# Mutating an antibody Fv against a YlxR domain

The target is a YlxR domain-containing protein from Actinomycetes, and the sequence used here may be just one domain of it. The antibody binds a site in the model made of helices, neighbouring loops and strands, and the end of the target chain.

Target sequence: MEPVRTCIGCRQRSEKSALLRVIEVDGRVEPDLSGSAPGRGAWLHPTPECCNEAVKRRAFGRALRAEITNTDTITQRLNG

Starting Fv: VH: EVQLVESGGGLVQPKGSLKLSCAASGFTFSDYNLNWVRQAPGKGLEWVARIVVFGKIVVTYYADSVKDRFTISRDDSQSMLYLQMNNLKTEDTAMYYCVRYERGYWGQGTSVTVSS VL: DIQMTQSPASLSASVGETVTITCRASGNIDKYLAWFQQKQGKSPQLLVYNANSLADGVPSRFSGSGSGTQYSLKINSLQPEDFGSYYCQHRYELPWTFGGGTKLEIK

Folding the sequences together gives this model.
Amino acid sequence: MEPVRTCIGCRQRSEKSALLRVIEVDGRVEPDLSGSAPGRGAWLHPTPECCNEAVKRRAFGRALRAEITNTDTITQRLNG
Amino acid sequence: EVQLVESGGGLVQPKGSLKLSCAASGFTFSDYNLNWVRQAPGKGLEWVARIVVFGKIVVTYYADSVKDRFTISRDDSQSMLYLQMNNLKTEDTAMYYCVRYERGYWGQGTSVTVSS
Amino acid sequence: DIQMTQSPASLSASVGETVTITCRASGNIDKYLAWFQQKQGKSPQLLVYNANSLADGVPSRFSGSGSGTQYSLKINSLQPEDFGSYYCQHRYELPWTFGGGTKLEIK
């Protein structure tokens, strides 16, 4: 069975293949397109709903253990 | 310059099928999410389908009106977006646009008419 | 699903006038709203994104505003090239729905 992770937006468990890994870069939340970037990551369903919920509840900062000052990159990537 | 060019529209009978294509140029195709939006004659705009890519992860979304009948797909090696339309209905009659919402690029559209 | 109610459905105005088009969302869309212009026989073109940001190349006589569920597009000093149809679209959650459109006719 494929590993599962918890989405930081909706807090539901999903297979890792259905989730986007995100990382913190200079206060920004960025998608980890390789899936293997070093450092702490968090997992997110790639939907506007889960991203917007994570933004509203400030889940990115908690999960990434970083001060998040900009979520525009990830929201634009999911809404664009 | 960014260009999106749709093709494959035409006249088709109900319950028939068509496959629409969108040829993209002027940007790194594999980096962008893409959409189909349609407009029935004399009517407003309706979002139809979206394909989201994150590296090797590909996720597709559909409006309820087309779910299980339409399939959005892409071929990054050829910079092509597709919409396979099956079991067509008269209400699917519309101009179909290929859309990159990032910075607002739309193709010219391809016309689909579903009529007996 | 979040529905967009756009008004007015049609509008006639003279060159030089100022007009306002509105969209009301059935739920909060948190400024995830875009405005498009569609000239007759052409594809839509982006005017405004994120409620109040002008797209590249859009004249400053266009402006967007609003928050929550209420949004507006204002066109100052109408020009002949501004006639056509205008649509709002929210991008807060799927499905991404459009307003019903506003047909702007220039006298």

All structures and outcomes here are computed predictions, not experimental measurements. Antibody residues carry H: for heavy chain or L: for light chain and are numbered sequentially along each chain. Target residues have no prefix.

At the start, H:F54 lies against a largely nonpolar patch around L20, while H:N33 and H:R50 hydrogen-bond to the target backbone at R77, L78 and G80. CDR-L3 meets P48, E49, N52 and N79. Each trial is compared with the parent, the best design so far.

## Trial 1: L:R91S

L:R91, in CDR-L3, only grazes P48 and N79. With serine there, the design ranks far worse and is dropped. The model finds no reliable pose, so contacts cannot explain the loss. The long arginine may support the loop or the pairing of the antibody chains.

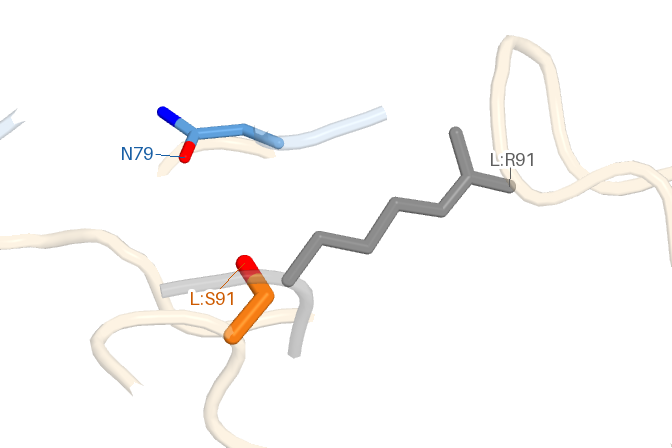
L:R91S near target N79, with the old side chain gray, the new one orange and target residues blue. Dashes in these pictures mark polar contacts in a single prediction; the text goes by what most predictions agree on, which may be fewer bonds.

## Trial 2: H:Y101F

H:Y101, in CDR-H3, rests against G80. Predicted binding improves on removing its hydroxyl, and this design becomes the parent. Phenylalanine keeps the G80 contact, although the backbone hydrogen bond from H:V53 to R77 disappears. The ring seems to be the useful part, and the hydroxyl may have been costly to shield from water.

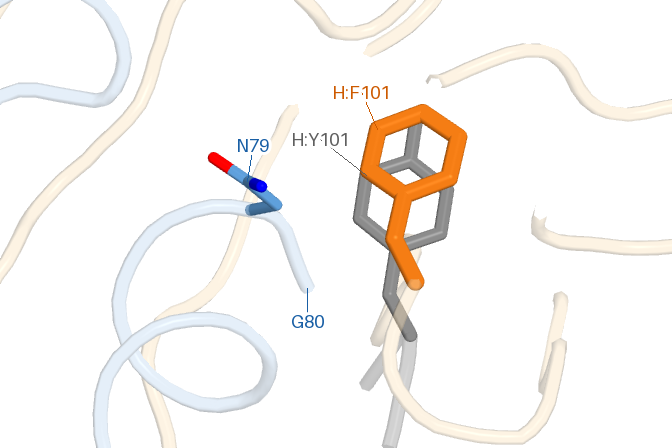
H:Y101F beside target N79 and G80.

## Trial 3: L:N28Q

L:N28, in CDR-L1, brushes K56. Lengthening it to glutamine leaves predicted binding essentially unchanged, and the parent stays. The new side chain makes no lasting target contact, as might be expected of a polar residue at the rim.

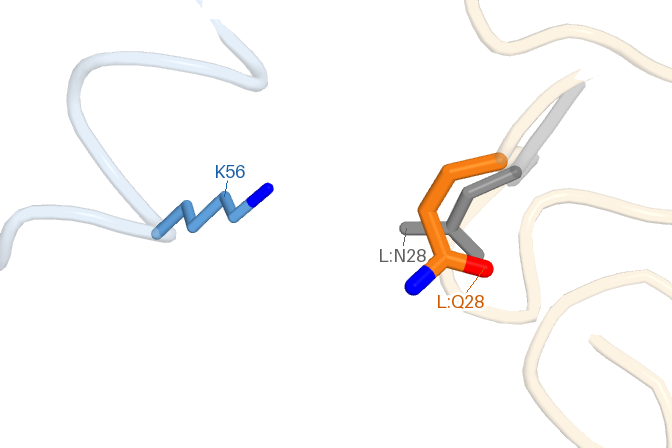
L:N28Q near target K56.

## Trial 4: H:F101L and L:D30Y

H:F101 sits against G80, and L:D30 in CDR-L1 has only a glancing contact with K56. Together the mutations lower predicted affinity, so neither is kept. Leucine still meets G80, and tyrosine now leans on K56. Losing the flat ring or the negative charge near the lysine could be responsible, but this trial cannot separate them.

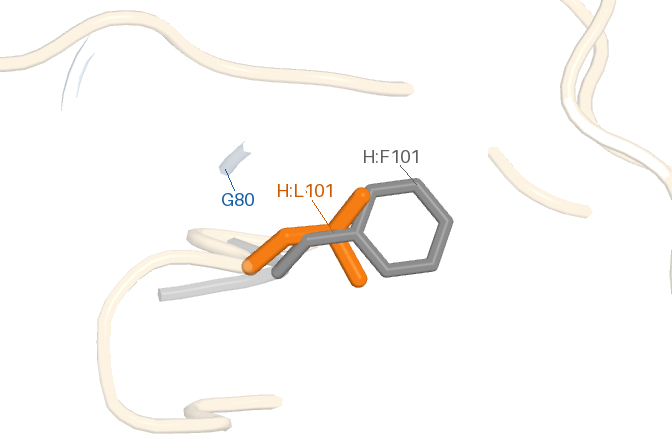
H:F101L beside target G80.

## Trial 5: L:W96F

L:W96, in CDR-L3, contacts P48 and N79. The phenylalanine variant ranks better and takes over as parent. The smaller ring keeps both contacts while its surroundings shift. L:Y32 leaves N52 for T75, L:R91 settles against N79, L:L94 comes off P48, and H:V53 regains its backbone bond to R77. A more compact aromatic probably lets the interface seat more comfortably.

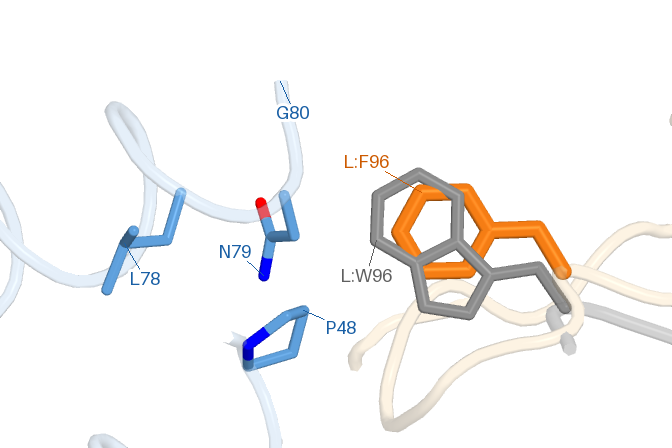
L:W96F with target P48, L78, N79 and G80.

## Trial 6: H:D31G and L:E93A

H:D31, in CDR-H1, hydrogen-bonds to R77 through its backbone, and L:E93 in CDR-L3 lies against E49. Predicted affinity is higher with the pair, and both are carried forward. Glycine only skims R77, while alanine keeps the E49 contact. Removing a negative charge next to a glutamate is a plausible benefit, but neither mutation is tested alone.

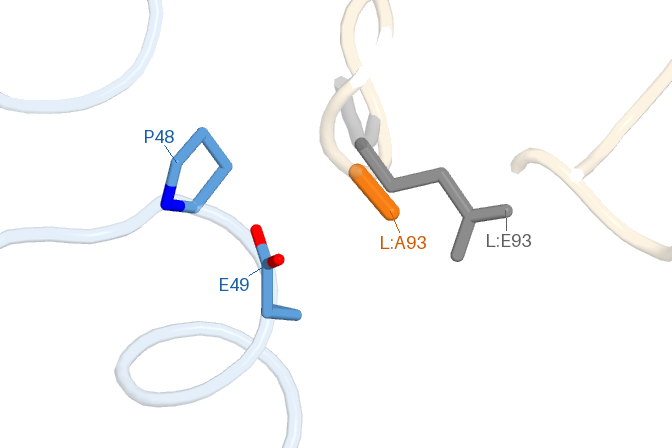
L:E93A beside target P48 and E49.

## Trial 7: H:G31D and L:F96D

H:G31 is in marginal contact with R77, and L:F96 rests on P48. Placing aspartate at both sharply reduces predicted binding, and the parent is retained. H:D31 remains marginal, and L:D96 has no stable target contact. H:R50 loses its bond to L78 as heavy-chain contacts rearrange around G80. Earlier parents carried H:D31, so the likelier cause is a charge replacing the ring against the nonpolar proline, though that remains an inference.

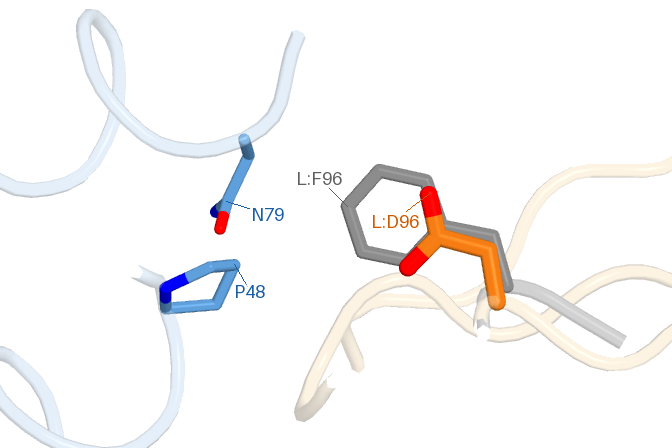
L:F96D near target P48 and N79.

## Trial 8: H:V53L

H:V53, in CDR-H2, makes only faint contact with R77 in this parent. Leucine ranks worse and is discarded. It finds no consistent partner on the target, and the framework residue H:Y61 loses its contact with T47. The β-branched valine may help hold the loop in shape.

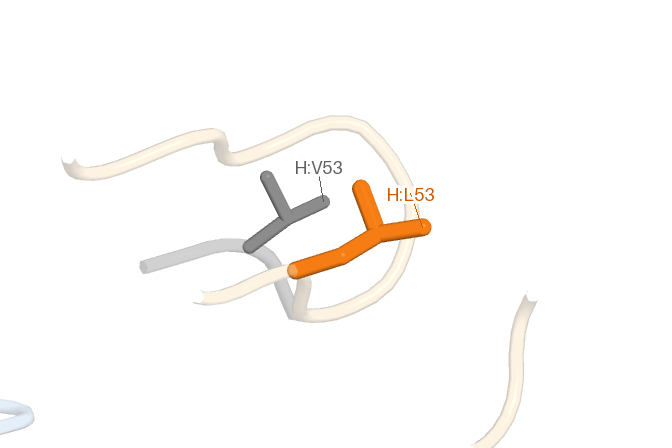
H:V53L, with no target residue close enough to be drawn.

## Trial 9: H:E102R

H:E102, in CDR-H3, lies against G80. Reversing its charge makes no appreciable difference to predicted affinity, so glutamate stays. Arginine preserves the G80 contact but brings a positive charge close to R77. The position may be exposed enough for water to soften the repulsion.

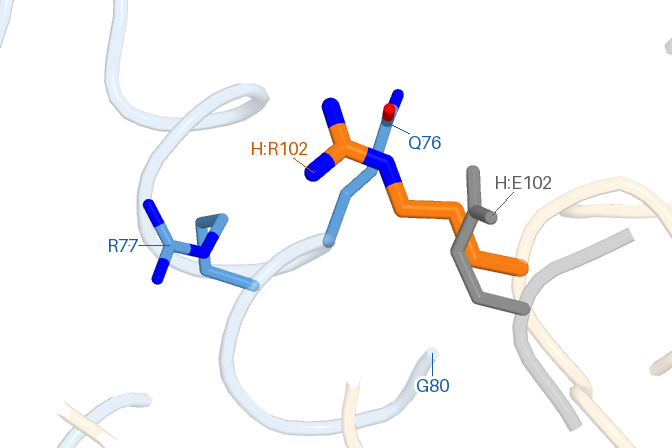
H:E102R near target Q76, R77 and G80.

## Trial 10: H:F101L

H:F101, still against G80, is now changed to leucine on its own. Predicted binding is reduced, and the mutation is set aside. Leucine reaches G80, and L:Y32 even gains a hydrogen bond to N52 and a contact with N79. The contacts therefore do not explain the result. A flat ring may cover the glycine backbone better than a branched side chain does.

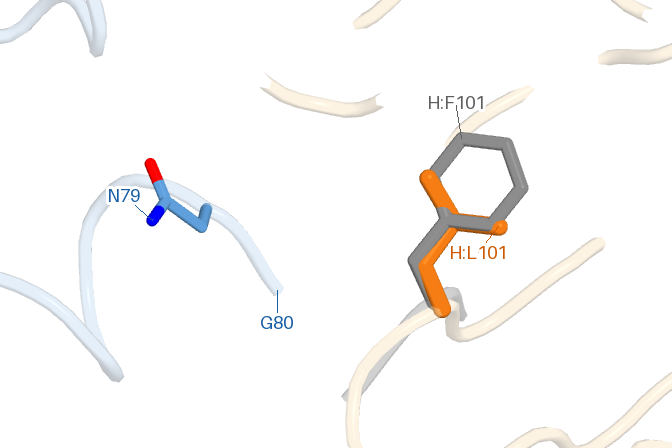
H:F101L beside target N79 and G80.

## Trial 11: H:F54L and L:L94F

H:F54, in CDR-H2, nestles among L20, P31, L33, P46, R77 and L78. L:L94, in CDR-L3, touches P48 and makes a backbone hydrogen bond to E49. This combination ranks worse and is not kept. L:F94 preserves both interactions, but H:L54 no longer reaches P31 or L33. H:F101 also leaves G80, and L:R91 trades packing on N79 for a bond to its backbone. An underfilled hydrophobic patch is a likely cause, though L:F94 could contribute.

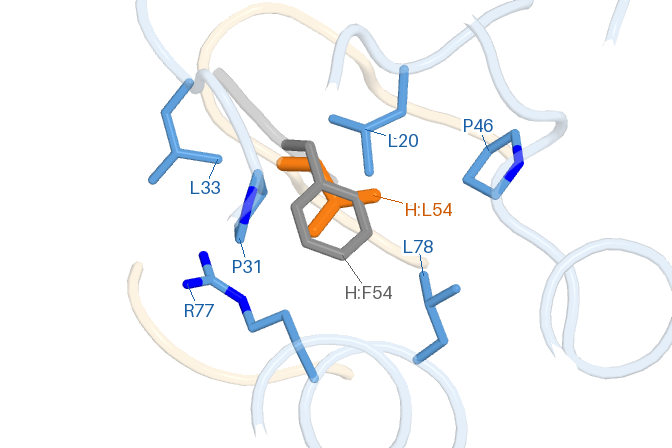
H:F54L among target L20, P31, L33, P46, R77 and L78.

## Trial 12: H:I57L

H:I57, in CDR-H2, contacts L20. Its isomer leucine gives much higher predicted affinity, and the variant becomes the parent. H:L57 spreads across A18, L19 and L20, while nearby H:V59 gains contacts with A18 and P46. Moving the branch farther from the backbone apparently lets the loop lie more closely over this nonpolar surface.

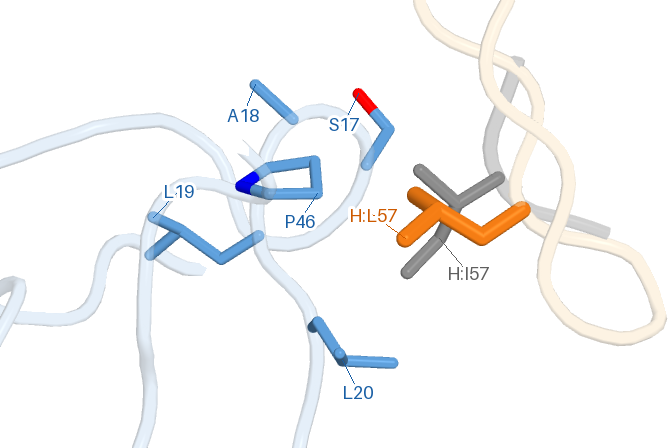
H:I57L with target S17, A18, L19, L20 and P46.

## Trial 13: L:L94G

L:L94 now engages the target through its backbone bond to E49. With glycine, predicted binding falls steeply, and leucine is retained. That bond survives, and new contacts form with P46 and N79. However, CDR-H2 loosens: H:V52 loses P46, H:L57 loses L19 and H:V59 loses A18. Glycine may make CDR-L3 too flexible, or remove bulk that helps orient the Fv.

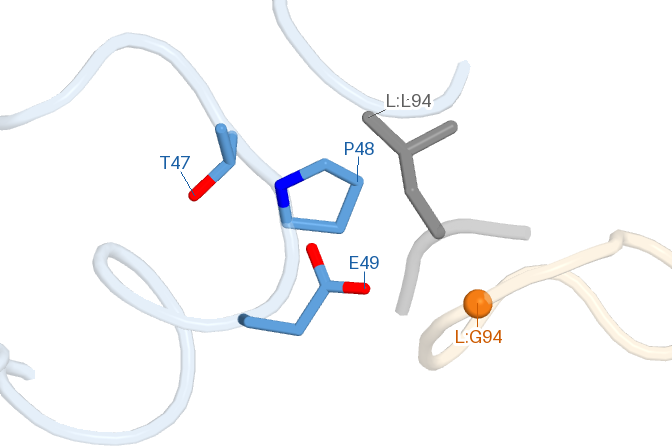
L:L94G near target T47, P48 and E49.

## Trial 14: L:Y32E

L:Y32, in CDR-L1, leans on T75. The glutamate variant ranks about level with the parent, which stays in place. Glutamate exchanges that packing for hydrogen bonds to N52 and N79. These may only just repay the lost ring contact and the cost of stripping water from a charge.

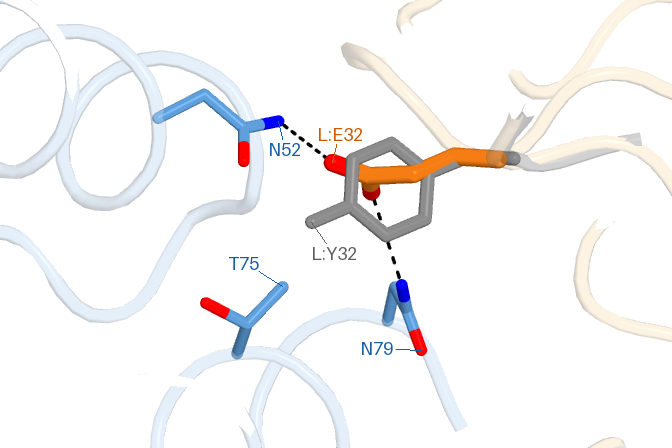
L:Y32E with target N52, T75 and N79.

## Trial 15: H:F54Y and H:L57F

H:F54 occupies the patch from L20 to L78, and H:L57 covers A18, L19 and L20. Predicted affinity is far lower with the two larger side chains, and both are dropped. H:Y54 leaves P31, L33, R77 and L78, moving toward A18 and L19 and hydrogen-bonding to the S17 backbone. H:F57 touches only S17, and H:V59 loses A18 and P46. Small gains at R77, N52 and N79 do not compensate. The hydroxyl, the added bulk or both probably displace the loop.

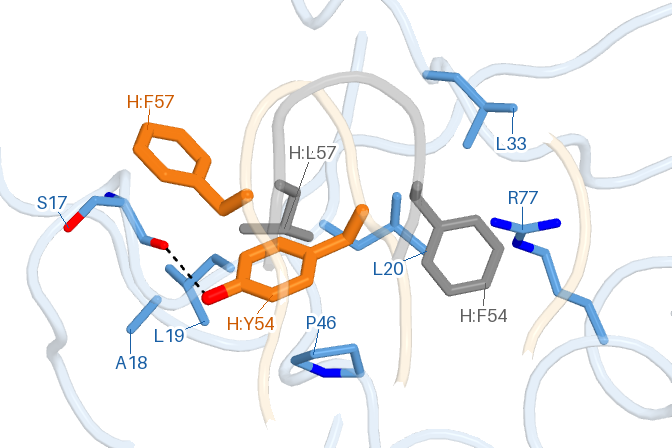
H:F54Y and H:L57F with target S17, A18, L19, L20, L33, P46 and R77.

## The resulting design

The best design is the one from trial 12, carrying H:D31G, H:I57L, H:Y101F, L:E93A and L:W96F. It ranks far better than the starting Fv, and its interface is predicted with confidence.

Final Fv: VH: EVQLVESGGGLVQPKGSLKLSCAASGFTFSGYNLNWVRQAPGKGLEWVARIVVFGKLVVTYYADSVKDRFTISRDDSQSMLYLQMNNLKTEDTAMYYCVRFERGYWGQGTSVTVSS VL: DIQMTQSPASLSASVGETVTITCRASGNIDKYLAWFQQKQGKSPQLLVYNANSLADGVPSRFSGSGSGTQYSLKINSLQPEDFGSYYCQHRYALPFTFGGGTKLEIK

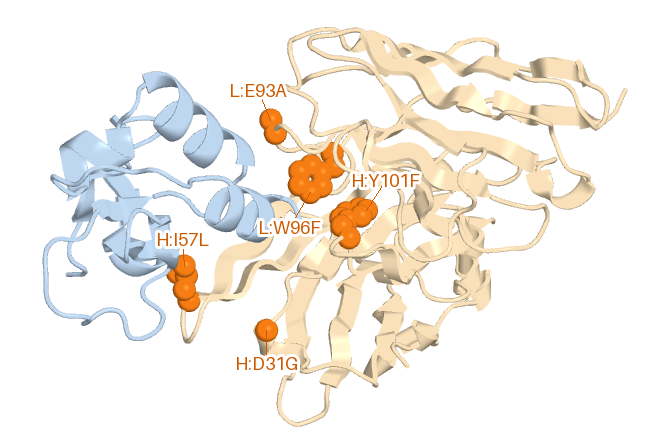
The final complex, with the target pale blue, the binder pale orange and side chains that differ from the start as orange spheres.

## What this target wants from a binder

The predictions favor closely fitted hydrophobic side chains in CDR-H2. H:F54 fills the patch formed by L20, P31, L33, P46, R77 and L78, while H:L57, H:V52 and H:V59 extend the coverage over A18, L19, L20 and P46. Valine is preferred to leucine at H:53. Paired mutations that shrink H:54, or enlarge both H:54 and H:57, rank worse.

At the end of the target chain, H:N33 and H:R50 supply backbone-directed hydrogen bonds in both the starting and final models, though neither is mutated here. Against G80, the predictions favor phenylalanine at H:101 over tyrosine or leucine.

In CDR-L3, they favor phenylalanine at L:96 against P48, with L:R91 and L:L94 retained and L:Y92 bonded to N52. Alanine at L:93, beside E49, is favored together with glycine at H:31. The substitutions tried at L:28, L:32 and H:102 make little predicted difference.

The changes to avoid are trimming L:R91 or L:L94, crowding CDR-H2 and, probably, putting a charge against P48. A residue with few direct contacts can still matter, and a new hydrogen bond does not by itself raise predicted affinity.